Side-chain edits in a minibinder against Mb0092

The target was the uncharacterized methyltransferase Mb0092 from Mycobacterium bovis.

Target sequence: MDQPWNANIHYDALLDAMVPLGTQCVLDVGCGDGLLAARLARRIPYVTAVDIDAPVLRRAQTRFANAPIRWLHADIMTAELPNAGFDAVVSNAALHHIEDTRTALSRLGGLVTPGGTLAVVTFVTPSLRNGLWHLTSWVACGMANRVKGKWEHSAPIKWPPPQTLHELRSHVRALLPGACIRRLLYGRVLVTWRAPV

Starting binder sequence: SEIIEEIISYYEENFLEILPVFKEFAEEEGDPELYEIFKNKFKPIMQASMEIEKKADEEGLDDNSESLGSPENKAIYKFLMKPGPKMQ

Predicted structure:
Amino acid sequence: MDQPWNANIHYDALLDAMVPLGTQCVLDVGCGDGLLAARLARRIPYVTAVDIDAPVLRRAQTRFANAPIRWLHADIMTAELPNAGFDAVVSNAALHHIEDTRTALSRLGGLVTPGGTLAVVTFVTPSLRNGLWHLTSWVACGMANRVKGKWEHSAPIKWPPPQTLHELRSHVRALLPGACIRRLLYGRVLVTWRAPV
Amino acid sequence: SEIIEEIISYYEENFLEILPVFKEFAEEEGDPELYEIFKNKFKPIMQASMEIEKKADEEGLDDNSESLGSPENKAIYKFLMKPGPKMQ
């Protein structure tokens, strides 16, 4: 029996690992089909999962009807959520859907409690600077899909993303002091940040 | 840079297995020039990629500065910018 796989699911485990042991309250931003939120709900008492796409969110709610998840249909940028209200904020392949990257990063950071964690996996737009990384990542993803059997997600697709890697680094440095950015396999980047105490 | 080195090693070790996959992708996108570039110039292009990033950093160049654009690099960029699922 094969577990479902795609390149997003591949990074659900990494994002789960970024959420510290003992975390009580987590927000999953752009939860899509709900797989990351469901993974977190296995060990975290208060999981809120937000998505702007109503059809996708309804499918997630149905699939995980028995999981103790608070599902929220909302635009993260305007949703009524408590400032600094979450021990961890995670997001997988959702940030690139928000055109104003600076405001999005500031919004996500502002939801994290002092000393809490932000962890985001997102896409960046291709550039002449990084074109080969994207091309080789695209081919590597195609190979992985063939070997593992791609599970088709139902979430919306946006390509190209609004910001290059270099532009994202600049925004992160300005808005999230001490944050780290790493390139990942499959054309993704990881942003991690610990909010000041 | 560590991830780039891992990617290069993977491609060098698996080139013969990767090439048919890339051919299918190029055919699906209707871009035979990209397949020929990859097939014939893979190793020089991989080596040049690190130099492109280094040059851009050292000279403070914009991400899409014309001085970063070889014919091969531009073809790759054009392909990657096409709308579609790309790794999603």
């Amino acid at each position: 029996m094969d577990q479902p796989w795609n390149a997003n699911i591949h990074y659900d485990a990494l994002l789960d690992a970024m959420v510290p042991l003992g975390t009580q309250c987590v927000l999953d931003v752009g939860c899509g089909d709900g797989l990351l939120a469901a993974r977190l709900a296995r060990r975290i008492p208060y999981v809120t999962a937000v998505d702007i796409d109503a059809p996708v969110l309804r499918r997630a709610q149905t699939r995980f009807a028995n999981a103790p998840i608070r599902w929220l249909h909302a635009d993260i940028m305007t949703a009524e959520l408590p400032n600094a209200g979450f021990d961890a904020v995670v997001s997988n392949a959702a940030l690139h859907h928000i055109e104003d990257t600076r405001t999005a990063l500031s919004r996500l950071g502002g939801l994290v409690t002092p000393g809490g964690t932000l962890a985001v996996v997102t896409f960046v737009t291709p550039s002449l600077r990084n074109g080969l990384w994207h091309l080789t990542s695209w081919v590597a993803c195609g190979m992985a899909n063939r070997v593992k059997g791609k599970w088709e997600h139902s979430a919306p697709i946006k390509w190209p993303p609004p910001q290059t890697l270099h532009e994202l680094r600049s925004h992160v440095r300005a808005l999230l002091p001490g944050a780290c950015i790493r390139r990942l396999l499959y054309g993704r980047v990881l942003v991690t940040w610990r909010a000041p105490v | 840079s560590e991830i780039i080195e891992e990617i290069i090693s993977y491609y060098e070790e698996n080139f013969l297995e990767i090439l048919p996959v890339f051919k299918e992708f190029a055919e699906e996108e209707g871009d035979p020039e990209l397949y020929e570039i990859f097939k014939n110039k893979f190793k020089p292009i991989m080596q040049a990629s690190m130099e492109i990033e280094k040059k851009a950093d050292e000279e403070g160049l914009d991400d899409n500065s014309e001085s970063l654009g070889s014919p091969e690099n531009k073809a790759i960029y054009k392909f990657l910018m096409k709308p579609g699922p790309k790794m999603q």

All structures and outcomes were computed rather than measured, with each effect judged by comparing predicted interfaces.

The first design changed binder phenylalanine 22, in helix 1, to leucine. Its ring had rested on the target's Leu135, Trp138 and Val139. The result was a comparable predicted binder, so the start remained the parent sequence, the best so far and the base for further edits. Leucine reached only Val139, but binder Leu34 and Phe38 now met target Leu135, which may have made up for the smaller side chain.

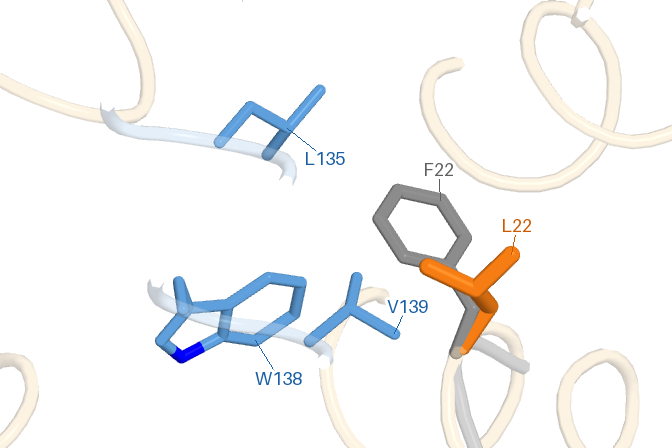
Binder phenylalanine 22 (gray) to leucine (orange), with target Leu135, Trp138 and Val139 in blue. The close-ups each come from a single predicted structure, whose polar contacts are dashed; the text follows the consensus of the predictions, so the two can differ.

Asparagine 64, in the binder loop between helices 2 and 3, was changed to aspartate. It had touched target Ser127 and hydrogen-bonded to the backbone of Leu128. This made a poorer predicted binder and was dropped. Asp64 had no lasting target contact. Aspartate lacks the amide that lets asparagine donate a hydrogen bond, which probably mattered in this pose.

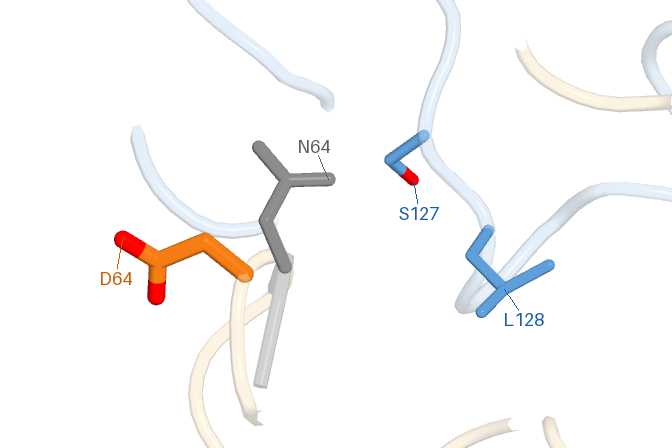
Binder asparagine 64 to aspartate, beside target Ser127 and Leu128.

Another design took binder tyrosine 11 to leucine in helix 1. The tyrosine had lain against target Thr136 and Val139 and hydrogen-bonded to the backbone of Thr136 and Ala140. The design was a poorer predicted binder, and the parent sequence stood. Leucine still touched Thr136 and Val139 but had no hydroxyl for those bonds, suggesting that nonpolar contact alone did not replace tyrosine here.

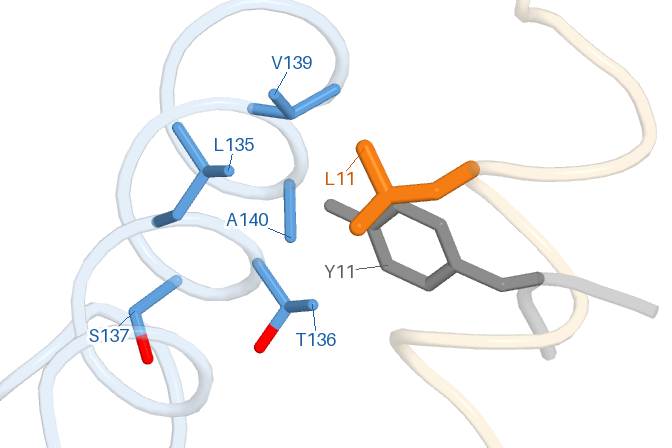
Binder tyrosine 11 to leucine, near target Thr136, Val139 and Ala140.

Next, binder phenylalanine 25 to tyrosine was paired with asparagine 64 to aspartate. Phe25, in helix 1, had met target Trp138 and Gly142, while Asn64 had held target Ser127 and Leu128. The pair gave neither a better nor a poorer predicted binder and was not kept. The binder shifted, placing Tyr25 against target Met143, Arg146 and Val147, while Asp64 only grazed Leu128. New salt bridges from binder Glu2 and Glu6 to target arginines may have offset the weaker loop contact.

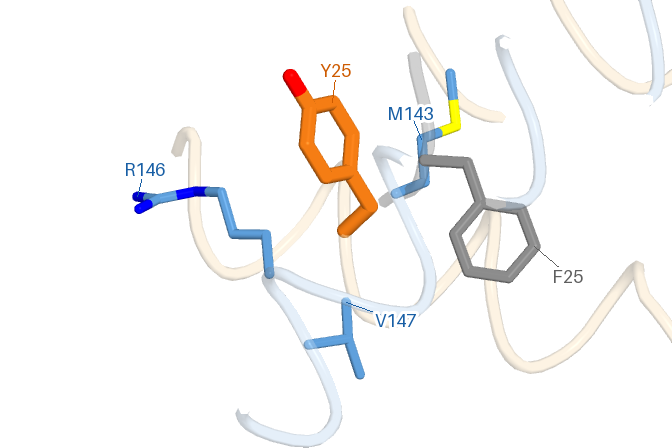
Binder phenylalanine 25 to tyrosine, with the old binder overlaid on the new pose near target Met143, Arg146 and Val147.

One design combined binder alanine 48 to glutamate and aspartate 57 to glutamate, in helix 2, with lysine 86 to glutamine, in helix 3. Ala48 had made no stable target contact, Asp57 had formed a salt bridge with target Arg129, and Lys86 had leaned on target Trp138 and Trp159. As a predicted binder it was level with the parent sequence, which stayed. In a shifted pose, Glu48 still found no partner and Glu57 preserved the salt bridge, as its unchanged charge would suggest. Gln86 touched target Cys141 and bonded through its backbone to Arg188, apparently an even trade.

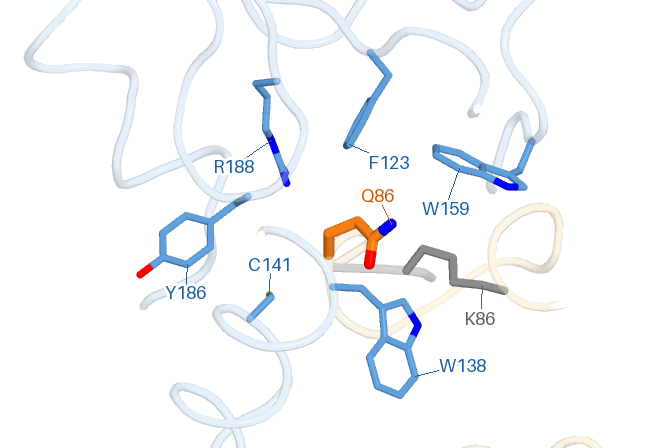
Binder lysine 86 to glutamine, with the old binder overlaid on the new pose near target Trp138, Cys141, Trp159 and Arg188.

Binder serine 1 to threonine was then tried with lysine 86 to isoleucine. The terminal serine had only brushed target Arg183, and the lysine had lain on target Trp138 and Trp159. An equivalent predicted binder resulted, and neither edit was retained. Thr1 remained marginal, while Ile86 settled among target Ser137, Trp138, Cys141, Tyr186 and Gly187, with a backbone hydrogen bond to Arg188. The contacts did not explain why this fuller packing brought no gain.

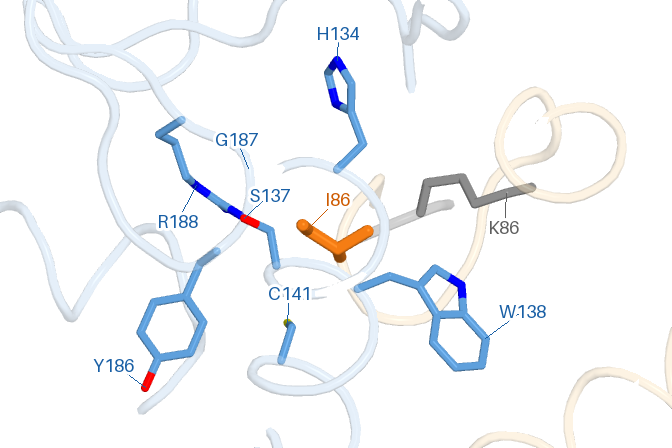
Binder lysine 86 to isoleucine, among target Ser137, Trp138, Cys141, Tyr186 and Arg188.

Binder tyrosine 11 to leucine returned alongside valine 21 to tyrosine, also in helix 1. Tyr11 had bonded to the target backbone at Thr136 and Ala140, and Val21 had touched target Met143 and Arg146. The combination was a poorer predicted binder and was set aside. Leu11 again packed without those bonds, Tyr21 met target Trp138 instead, and binder Glu24 lost its salt bridge to target Arg146. The leucine had been costly alone, so Tyr21 need not have been at fault.

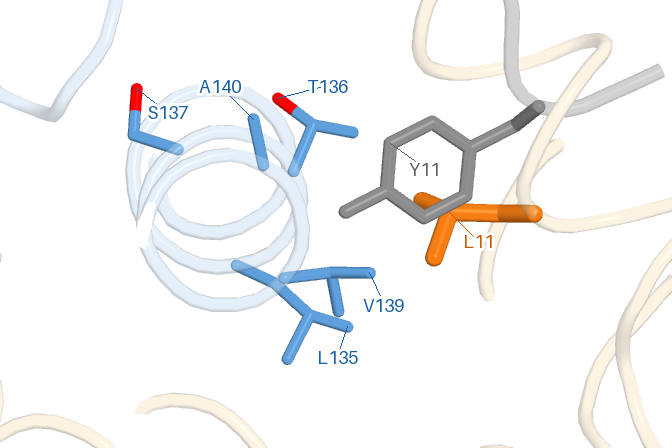
Binder tyrosine 11 to leucine, facing target Leu135, Thr136, Val139 and Ala140.

The next design joined binder tyrosine 10 to aspartate, in helix 1, with lysine 86 to glutamine. Tyr10 had scarcely reached target Met143, while Lys86 had rested on target Trp138 and Trp159. This was a far better predicted binder and became the parent sequence. The pose changed, and Asp10 lay against target Arg182 and Arg183, forming a salt bridge with Arg183 and a hydrogen bond to its backbone. Binder Glu13 also paired with Arg182. Gln86 touched target Phe123 and Cys141 and bonded through its backbone to Arg188. Matching an acidic helix face to these arginines plausibly helped, although neither edit was tested alone.

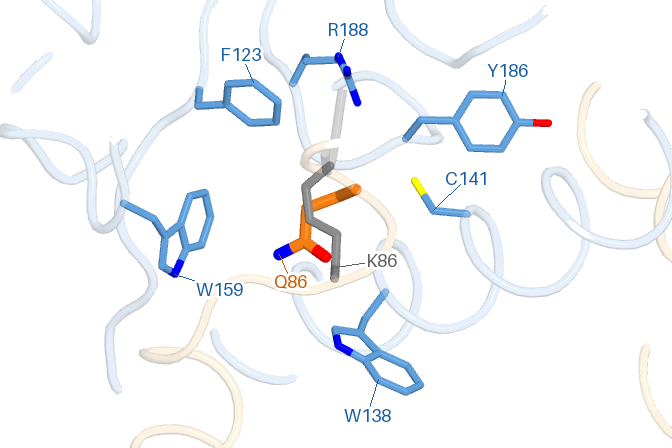
Binder lysine 86 to glutamine, with the old binder overlaid on the new pose near target Phe123, Trp138, Cys141 and Arg188.

On this background, binder phenylalanine 25 to tyrosine accompanied methionine 87 to phenylalanine. Phe25 now sat on target Met143, Arg146 and Val147, and Met87, ending helix 3, on target Phe123, Ile157 and Trp159. The edits produced a poorer predicted binder and were discarded. Tyr25 kept the same neighbors, whereas Phe87 kept Phe123 and Trp159 but lost Ile157. A rigid ring may have fitted less well than flexible methionine, though the effects were not separated.

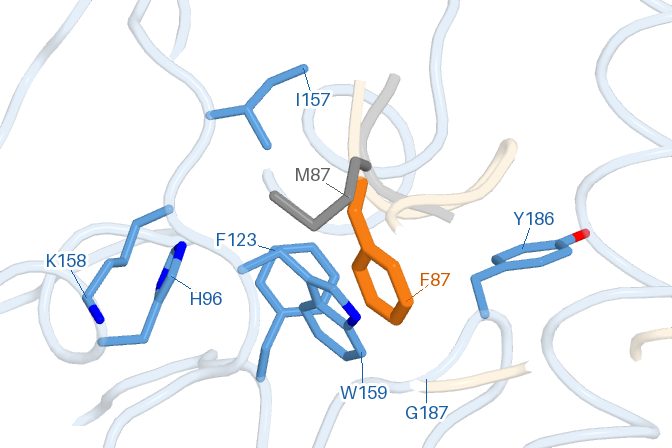
Binder methionine 87 to phenylalanine, beside target Phe123, Ile157 and Trp159.

Binder isoleucine 18, which contacted target Ala140 and Leu185 from helix 1, was changed to leucine. The design was much the same as a predicted binder, so isoleucine stayed. Leu18 met the same residues, suggesting that this nonpolar patch accepted either branching pattern.

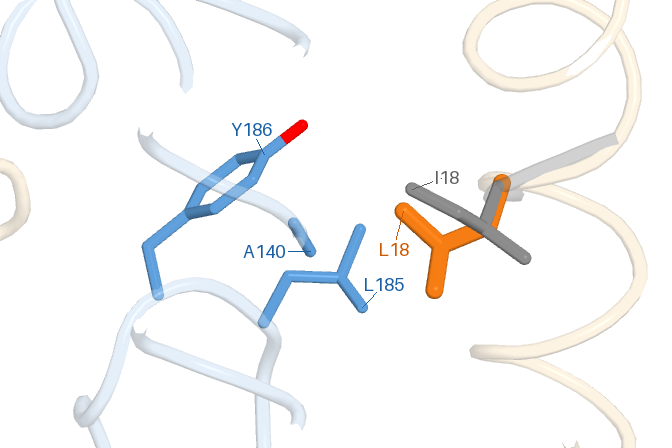
Binder isoleucine 18 to leucine, near target Ala140, Leu185 and Tyr186.

Binder glutamate 53 to aspartate came together with glutamine 88 to isoleucine. Glu53, in helix 2, had touched target Arg129 and Asn130 and formed a salt bridge with Arg183, while the terminal Gln88 had rested on target Lys150. The outcome was a similar predicted binder, leaving the parent sequence unchanged. Asp53 formed salt bridges with target Arg129 and Arg183 and hydrogen-bonded to His166. Ile88 stayed by target Lys150 and added Asn6, Asn8 and His153. Keeping the negative charge probably made the shorter side chain at 53 tolerable.

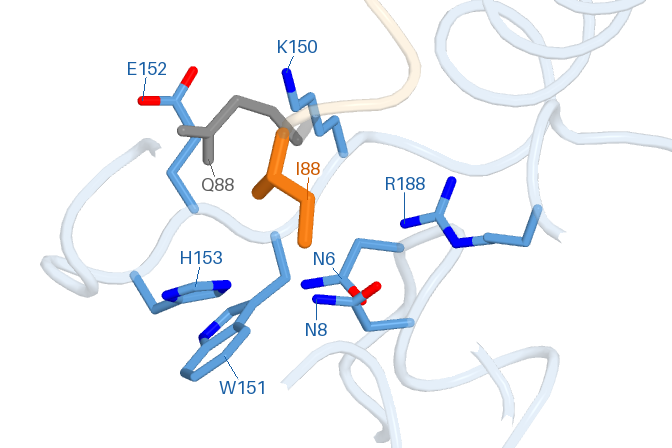
Binder glutamine 88 to isoleucine, among target Asn6, Asn8, Lys150 and His153.

A further design changed binder isoleucine 3 to glutamate, glutamate 53 to serine and glycine 69 to phenylalanine. Ile3, in helix 1, had skimmed target Arg173, and Gly69, in the loop, had skimmed target Leu128. Glu53 had engaged target Arg129, Asn130 and Arg183. A far poorer predicted binder emerged and was rejected. In an altered pose, Glu3 had no steady partner, Ser53 hardly reached Arg129, and Phe69 lay on Leu128. Binder Asp10 also lost its hydrogen bond to the Arg183 backbone. Removing an acid from between arginines was a plausible cause, but the other edits could have contributed.

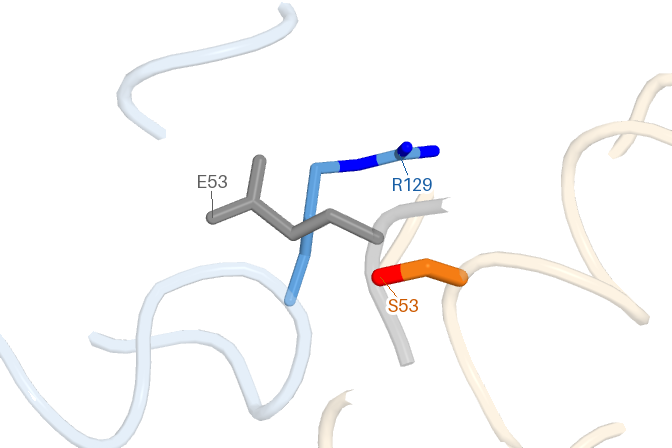
Binder glutamate 53 to serine, with the old binder overlaid on the new pose beside target Arg129.

In helix 3, binder asparagine 73, by then in only faint contact with target Leu128, was changed to isoleucine. It made no better or poorer a predicted binder and was not carried forward. Ile73 found a nonpolar partner in target Leu132, but binder Leu68 lost target Leu128, perhaps cancelling any benefit.

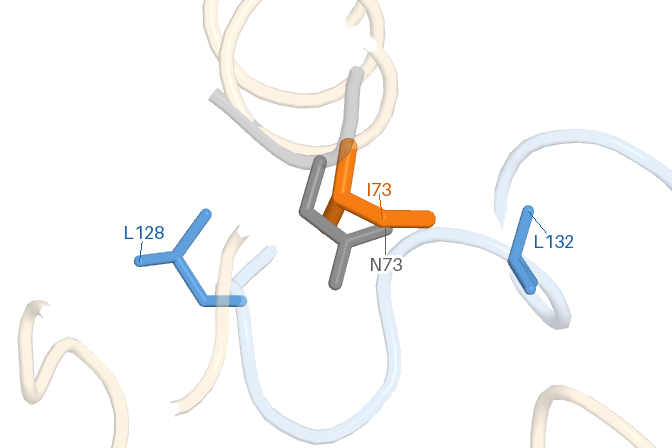
Binder asparagine 73 to isoleucine, near target Leu128 and Leu132.

Binder serine 49, which sat against target Leu132 from helix 2, was changed to glycine. The edit yielded a better predicted binder, which became the parent sequence. Gly49 made only slight contact with Leu132, while binder Asn14 gained a hydrogen bond to target Trp133 and binder Val21 reached target Ala140. Removing a hydroxyl beside a leucine may have let the surfaces settle, but the contacts offered no clear explanation.

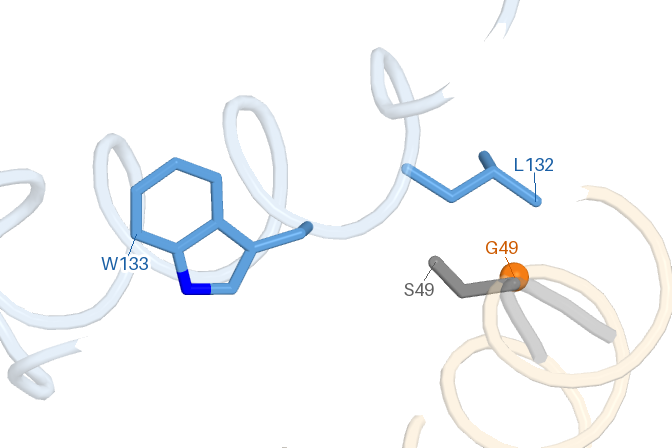
Binder serine 49 to glycine, beside target Leu132 and Trp133.

Binder glutamate 24 to tryptophan, aspartate 63 to glutamine and glycine 69 to methionine were made together. Glu24, in helix 1, had touched target Val147 and paired with Lys148, and Gly69 had grazed target Leu128. Asp63, in the loop, had formed a salt bridge with target Arg129, a hydrogen bond to Thr164 and backbone-to-backbone bonds with Leu128 and Arg129. The design was a far poorer predicted binder, so the parent sequence held. The binder moved, leaving Trp24 without a stable contact, Gln63 against only target Glu167, and Met69 on Leu128. Losing both acidic anchors was a likely cause, though no single edit could be blamed.

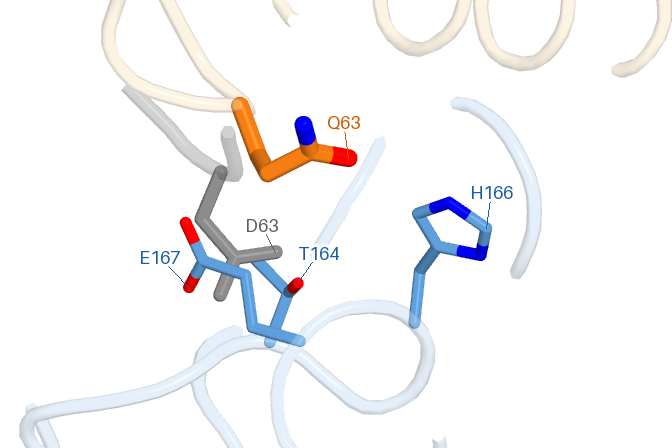
Binder aspartate 63 to glutamine, with the old binder overlaid on the new pose near target Thr164, His166 and Glu167.

Binder phenylalanine 25 to tyrosine and asparagine 64 to aspartate were combined with proline 83 to asparagine. Phe25 had lain on target Met143, Arg146 and Val147, Asn64 had held target Ser127 and Leu128, and Pro83, in helix 3, had touched target Trp159. This proved a slightly better predicted binder and became the parent sequence. Tyr25 kept its neighbors and Asp64 barely met Leu128, while Asn83 rested on target Trp138 and hydrogen-bonded to it through its own backbone. Replacing proline frees a backbone amide and relaxes the chain, which may have helped, but the small gain belonged to the edits as a group.

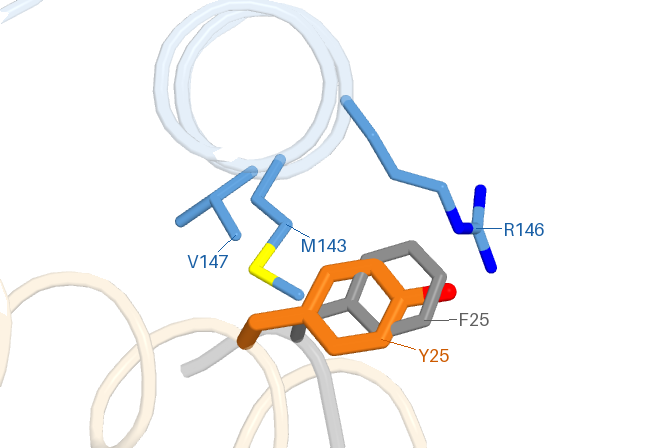
Binder phenylalanine 25 to tyrosine, against target Met143, Arg146 and Val147.

That design was the best overall and a far better predicted binder than the start, with a confidently modelled interface. It carried tyrosine 10 to aspartate, phenylalanine 25 to tyrosine, serine 49 to glycine, asparagine 64 to aspartate, proline 83 to asparagine and lysine 86 to glutamine.

Final binder sequence: SEIIEEIISDYEENFLEILPVFKEYAEEEGDPELYEIFKNKFKPIMQAGMEIEKKADEEGLDDDSESLGSPENKAIYKFLMKNGPQMQ

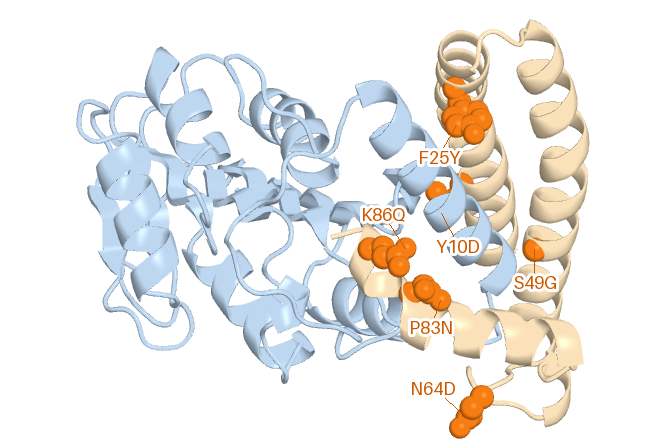
The whole final complex, with the target pale blue, the binder pale orange and side chains that differ from the start as orange spheres.

Taken together, the predictions favored acidic binder side chains facing the target's basic residues. In the best design, binder Asp10 and Glu53 paired with target Arg169 and Arg183, binder Asp63 with target Arg129, and binder glutamates 6, 17, 24 and 29 with further arginines and a lysine. Either acid appeared acceptable at 53.

They also favored nonpolar and aromatic side chains along the target helix from Leu132 to Val147, supplied by binder positions 21, 22, 25, 38, 42, 45, 46, 76, 79 and 80. Glycine was preferred to serine at binder position 49, and the best tail had asparagine at 83, glutamine at 86 and methionine at 87, although none of those three was tested in isolation.

The predictions disfavored designs that removed the binder's acids at 53, or at 24 and 63, while adding bulk at 69, as well as one with phenylalanine at 87. Leucine at 11 was unfavorable in the starting pose, and aspartate at 64 was harmful alone but tolerated alongside other edits. Extra packing often brought no predicted gain, so each edit was best judged in the pose of its own parent sequence.